Fitting an antibody to a bacterial IclR-type protein

How does an antibody grip a surface where greasy side chains lie right beside charged ones? It has to cover the nonpolar patch closely enough to push water away, while leaving the polar groups with either a partner or access to solvent. That is the problem posed by this largely helical site on a bacterial HTH iclR-type domain-containing protein.

The target sequence, which may be one domain of the full protein, is: MSNLFTKDEEFKNTAPIIGFEILQLIRNSEDKRVSIFEVAKVLRKKSNTSARGVYYGMIFLFSLGIVDFNEPYVVVANEDQ

The starting binder is an antibody Fv with these heavy and light variable domains: VH: QVQLQESGPGLVKPSETLSLTCTVSGFSFSLDLIHWVRQAPGKGLEWLGVIFRVGAALYNTPFTSRLTISVDTSKNQFSLKLSSVTAADTAVYYCAREDTNGSHHWGQGTLVTVSS VL: EIVLTQSPDFQSVTPKEKVTITCRASQSVSSSLHWYQQKPDQSPKLLIKHASTLASGIPSRFSGSGSGTDFTLTINSLEAEDAATYYCQQNYGALLTFGQGTKLEIK

Every structure and every effect on binding here is a computed estimate, and none has been measured. Numbering runs sequentially along each chain and follows no standard antibody scheme. Antibody residues are marked heavy or light, and all others belong to the target.

In the starting model, heavy L33, V50, F52 and L58 gather around target F20. Heavy L31 lies against target I26, R27, K32 and V76, and heavy E98 forms a salt bridge with R27. On the other chain, light Y92 meets target K46. Each round makes one mutation in the running best, which at first is this starting design.

1. In the model, does F to L at heavy position 52 tighten or loosen the complex? It tightens it. In this CDR-H2 position, phenylalanine rests against target F20, L23, Q24 and R27, while leucine keeps only the nonpolar F20 and L23. The antibody also shifts: heavy L31 trades target I26 for L23 and I66, and heavy V54 reaches L64. The smaller side chain plausibly lets the surrounding loops settle onto the hydrophobic patch. This variant becomes the running best.

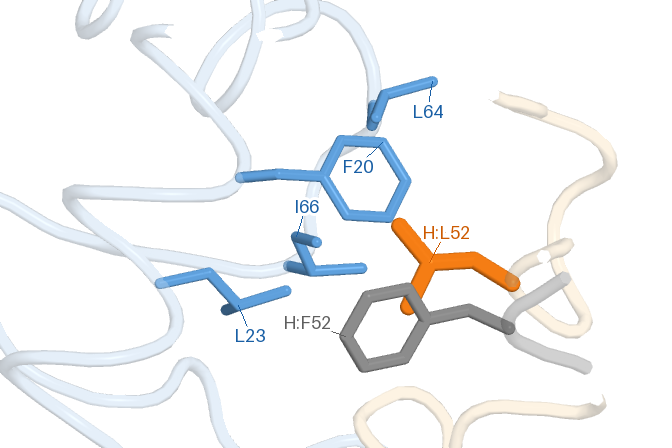
F to L at heavy position 52, with the old binder laid onto the new pose, the old side chain in gray, the new one in orange, and target F20, L23, L64 and I66 in blue. In every panel, a dashed line is a polar contact in that particular model; the discussion ignores those that don't recur across predictions.

2. Is S to K at heavy position 30 a predicted gain, loss or wash? A wash. The CDR-H1 serine touches target E79 and hydrogen bonds to it. Lysine bonds to E79 through its backbone and also to the backbone of G65. Elsewhere, light S32 and N91 gain hydrogen bonds to target N28, while heavy L31 loses target L23 and heavy L58 loses target P16. The new polar bonds may simply offset the lost packing, and serine stays.

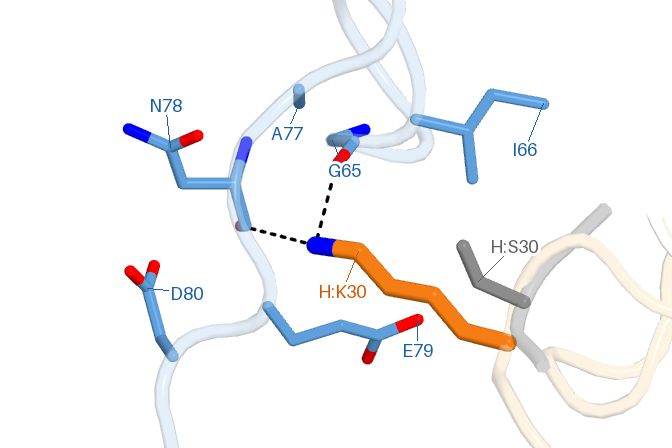
S to K at heavy position 30, with target G65, I66 and A77 through D80.

3. What is the expected outcome of V to I at heavy position 54? Probably much weaker binding. Both side chains sit against target L64 and I66 from CDR-H2. With isoleucine, however, heavy L31, A56 and L58 lose their hold on target L23, L64 and P16 respectively, although light H50 gains a hydrogen bond to N28. The extra carbon may prop the loop away from a surface that valine already fits. Valine is kept.

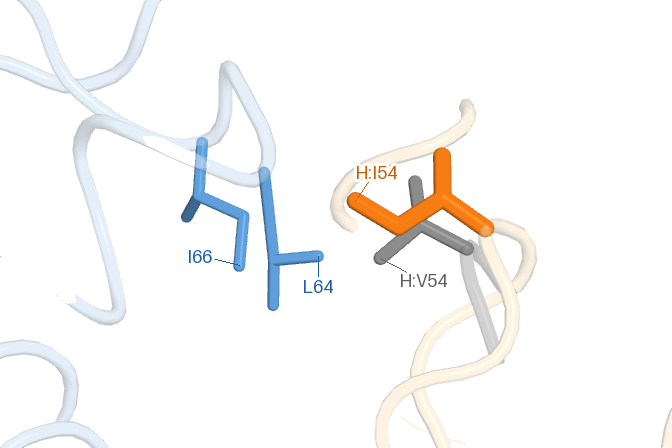
V to I at heavy position 54, with target L64 and I66.

4. What is the predicted consequence of D to P at heavy position 99? Essentially unaltered binding. This CDR-H3 residue hydrogen bonds to target R27 through its backbone, and proline preserves that bond, which suggests the acidic side chain is dispensable. Next door, heavy T100 exchanges a backbone hydrogen bond to target K32 for simple packing. The running best keeps aspartate.

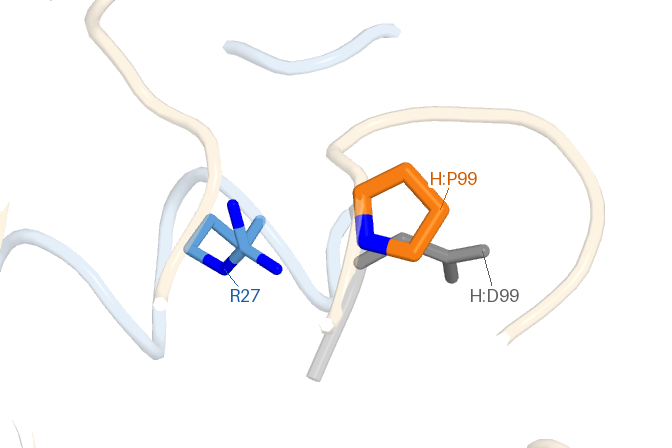
D to P at heavy position 99, with target R27.

5. Does L to V at heavy position 52 gain or lose affinity? It is predicted to lose a great deal. Valine still meets target F20, but touches I66 in place of L23. Heavy L58 leaves target P16, and hydrogen bonds from heavy S30 to target E79 and heavy T100 to target K32 disappear. New light chain contacts with target Q24 and N28 do not make up the difference. Valine is probably too short to span F20 and L23, so leucine stays.

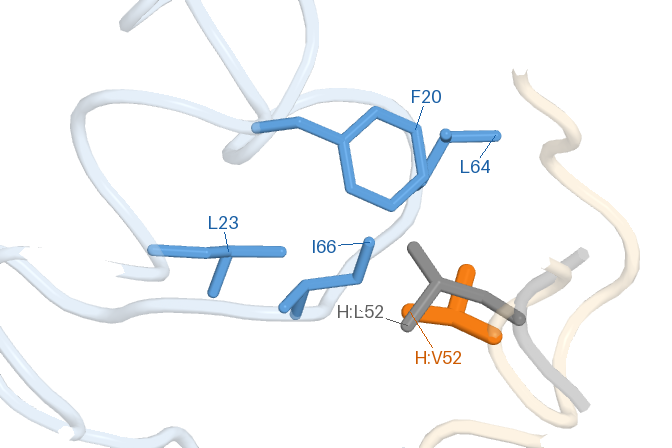
L to V at heavy position 52, with target F20, L23, L64 and I66.

6. Does V to L at heavy position 54 tighten or loosen the modelled complex? It loosens it. Valine nestles against target L64 and I66, whereas leucine only grazes them, even as heavy L52 picks up I66. Leucine and isoleucine are both larger than valine and both fare worse, so this spot appears to prefer a compact side chain. Valine again remains.

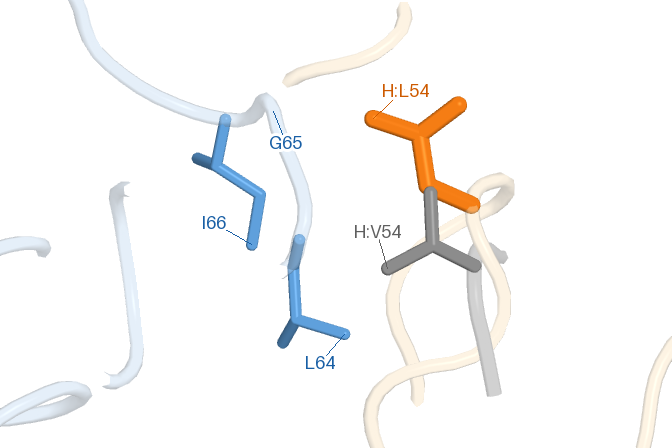
V to L at heavy position 54, with target L64, G65 and I66.

7. Gain, loss or wash for Y to V at light position 92? The prediction is a wash. The CDR-L3 tyrosine lies against target K46 and makes a backbone hydrogen bond to it. Valine gives up the packing but keeps the bond, and light A94 slips off target I17. The ring seems to add little, but with no advantage to valine, tyrosine stays.

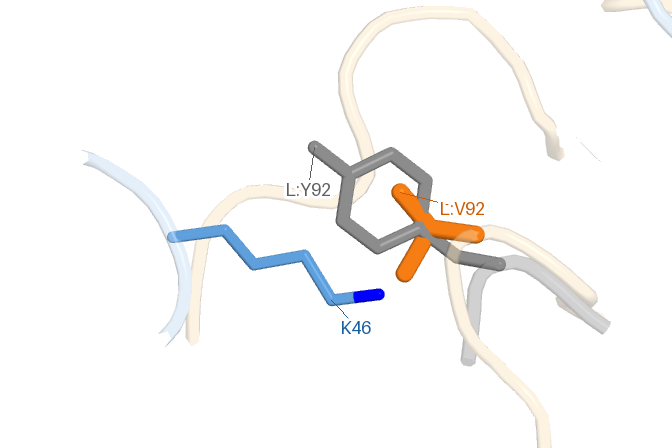
Y to V at light position 92, with target K46.

8. What should we expect from Q to D at light position 27? Probably unchanged binding. The CDR-L1 glutamine only brushes target K46. An acid could in principle pair with that lysine, but the shorter aspartate makes no lasting contact with the target. Light A94 again loses target I17 at no evident cost, and the mutation is not kept.

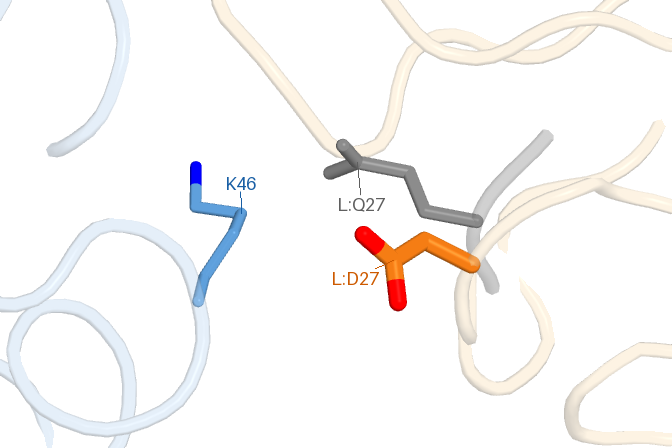
Q to D at light position 27, with target K46.

9. What does L to M at heavy position 58 mean for binding? A large predicted reduction. Leucine in this CDR-H2 position covers target P16, I17 and F20. With methionine, the model cannot settle on a reliable arrangement of the complex, so there are no new contacts to interpret. A branched leucine may fit this helical surface better than a flexible, unbranched chain, but that is a guess. Leucine is retained.

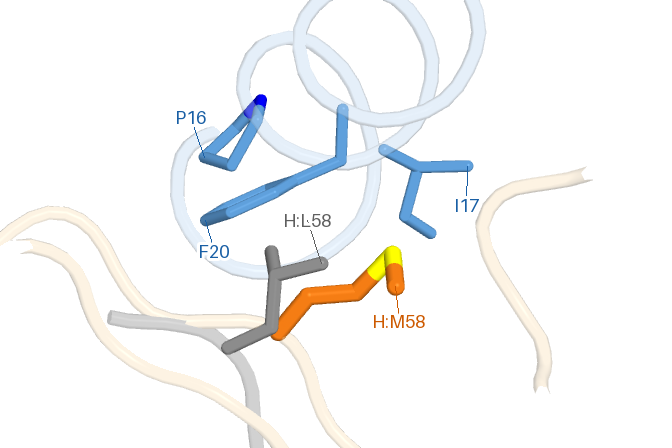
L to M at heavy position 58, with target P16, I17 and F20.

10. Does affinity rise or fall with L to Q at heavy position 52? Predicted affinity falls sharply. Glutamine loses both target F20 and L23 and rests on I66 instead. Heavy A56 also leaves target L64, and heavy S30 loses its hydrogen bond to E79. A polar amide is probably a poor match for this greasy spot, and like valine it fails to bridge F20 and L23. The running best is unchanged.

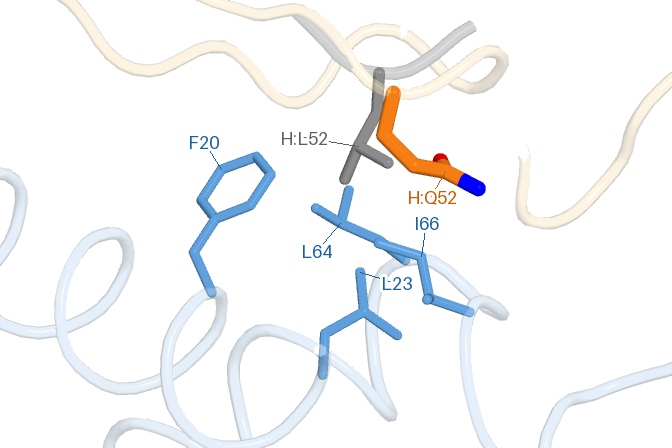
L to Q at heavy position 52, with target F20, L23, L64 and I66.

11. Is the modelled complex tighter or looser with Y to W at light position 92? Neither, as it comes out about the same. Tryptophan keeps the packing and backbone hydrogen bond at target K46 and extends to V42. Since valine, tyrosine and tryptophan perform alike, side chain size appears to matter little here. Tyrosine is carried forward.

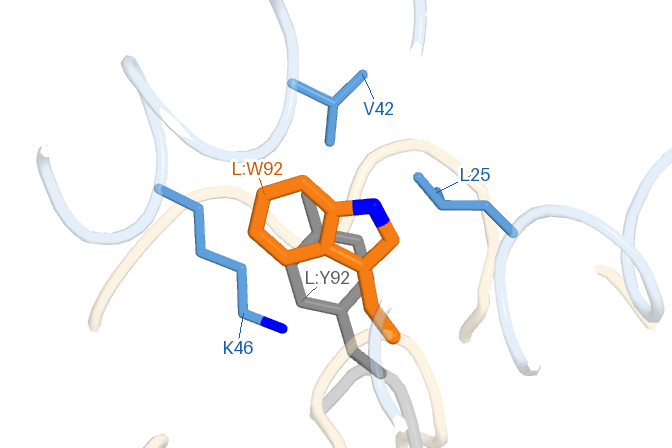
Y to W at light position 92, with target L25, V42 and K46.

12. Does N to Q at light position 91 come out as a gain, a loss or a wash? A predicted gain. The mutation lengthens this CDR-L3 side chain by one carbon while keeping its amide. Both versions make only glancing contact with target Q24, so the contacts do not explain the improvement. Light Q91 joins heavy L52 in the running best.

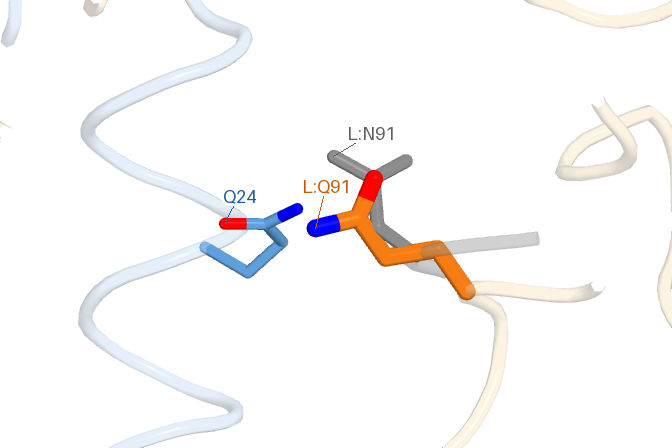
N to Q at light position 91, with target Q24.

13. What is the expected effect of L to S at heavy position 31? Probably greatly diminished binding. The CDR-H1 leucine sits among target L23, R27 and V76. Serine keeps the backbone hydrogen bond to R27 but loses all of that packing, and heavy A56 comes off target L64. Heavy L52, light H50 and light Q91 gain contacts with target I66, N28 and Q24 respectively, but these apparently cannot replace a well-seated hydrophobic side chain. Leucine stays.

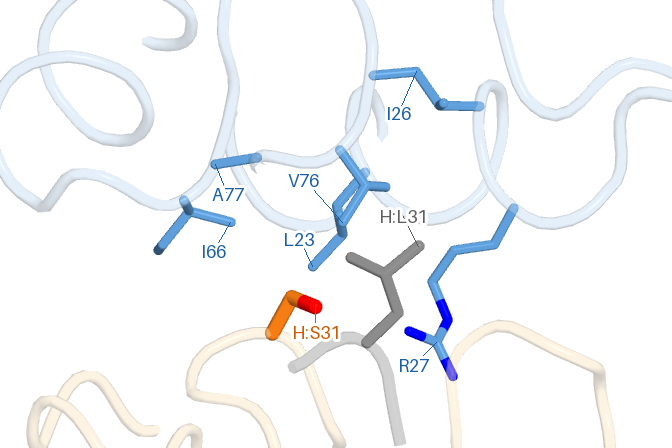
L to S at heavy position 31, with target L23, I26, R27, I66, V76 and A77.

14. How does G to S at light position 93 affect predicted binding? It leaves it about the same. Glycine and serine both just skim target E21 from CDR-L3, and the added hydroxyl finds no steady partner on the target. Light A94 once more loses target I17, which reinforces the impression that this contact is optional. Glycine is kept.

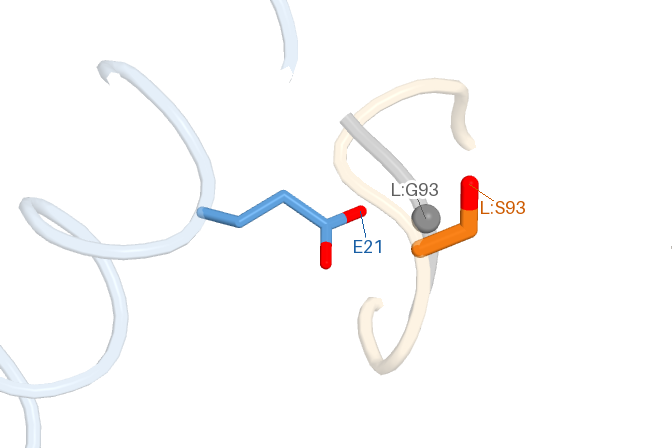
G to S at light position 93, with target E21.

15. Does A to V at heavy position 56 gain or lose affinity? In the model, it loses affinity. The CDR-H2 alanine touches target L64, and valine reaches F20 and F60 as well. The added contacts do not account for the loss on their own, though a branched side chain may crowd a space that suits a methyl group. Alanine remains.

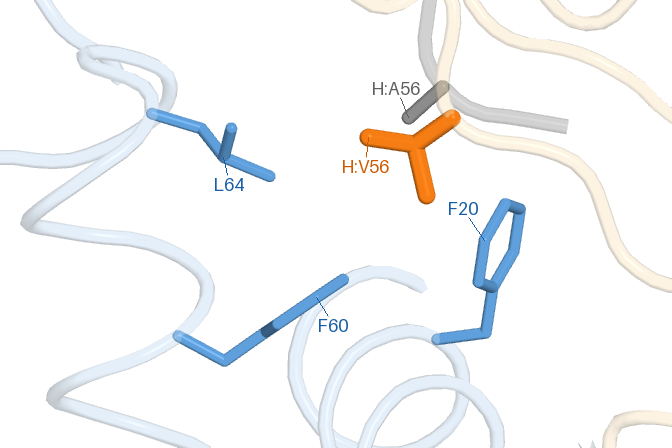
A to V at heavy position 56, with target F20, F60 and L64.

16. What outcome is expected for S to R at heavy position 28? Probably no real change in binding. Serine in this CDR-H1 position is only just within reach of target Q81, and arginine engages it no more closely. The longer, charged side chain presumably stays mostly in solvent, and it is not adopted.

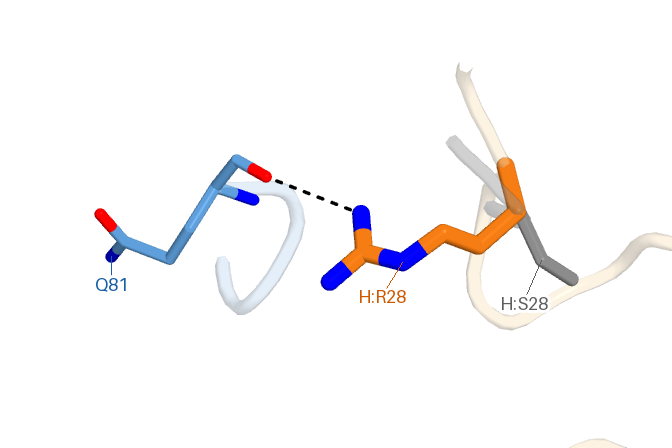
S to R at heavy position 28, with target Q81.

The best design overall combines F to L at heavy position 52 with N to Q at light position 91. It is predicted to bind far better than the starting antibody, with moderate confidence in the modelled interface.

Its sequence is: VH: QVQLQESGPGLVKPSETLSLTCTVSGFSFSLDLIHWVRQAPGKGLEWLGVILRVGAALYNTPFTSRLTISVDTSKNQFSLKLSSVTAADTAVYYCAREDTNGSHHWGQGTLVTVSS VL: EIVLTQSPDFQSVTPKEKVTITCRASQSVSSSLHWYQQKPDQSPKLLIKHASTLASGIPSRFSGSGSGTDFTLTINSLEAEDAATYYCQQQYGALLTFGQGTKLEIK

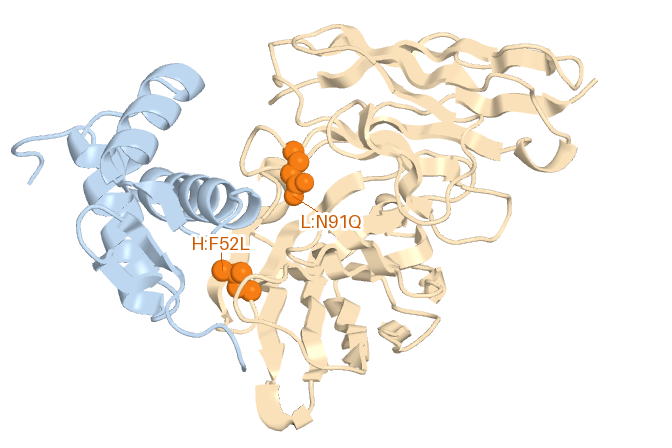
The whole final complex, with the target in pale blue, the binder in pale orange, and the changed side chains, heavy L52 and light Q91, as orange spheres.

For this target, the predictions favor a closely fitted set of aliphatic side chains on the heavy chain. They prefer leucine at heavy 31 against target L23, R27 and V76, leucine at heavy 52 across F20 and L23, and leucine at heavy 58 over P16 and F20. Near target L64 and I66 they prefer smaller residues, with valine at heavy 54 and alanine at heavy 56.

Around that core, the best model pairs target R27 with heavy E98 and the backbones of heavy 31 and 99, though the salt bridge itself is never tested by mutation. Glutamine is favored over asparagine at light 91 for reasons the contacts leave open. Heavy 28, 30 and 99 and light 27, 92 and 93 tolerate the replacements tried without benefiting from them.

The predictions argue against polar replacements at heavy 31 or 52, extra bulk at heavy 54 or 56, and methionine at heavy 58. At heavy 52, both the larger phenylalanine and the smaller valine fall short of leucine. On this patch, the favored side chain is nonpolar and also has the size and shape to fit its particular spot.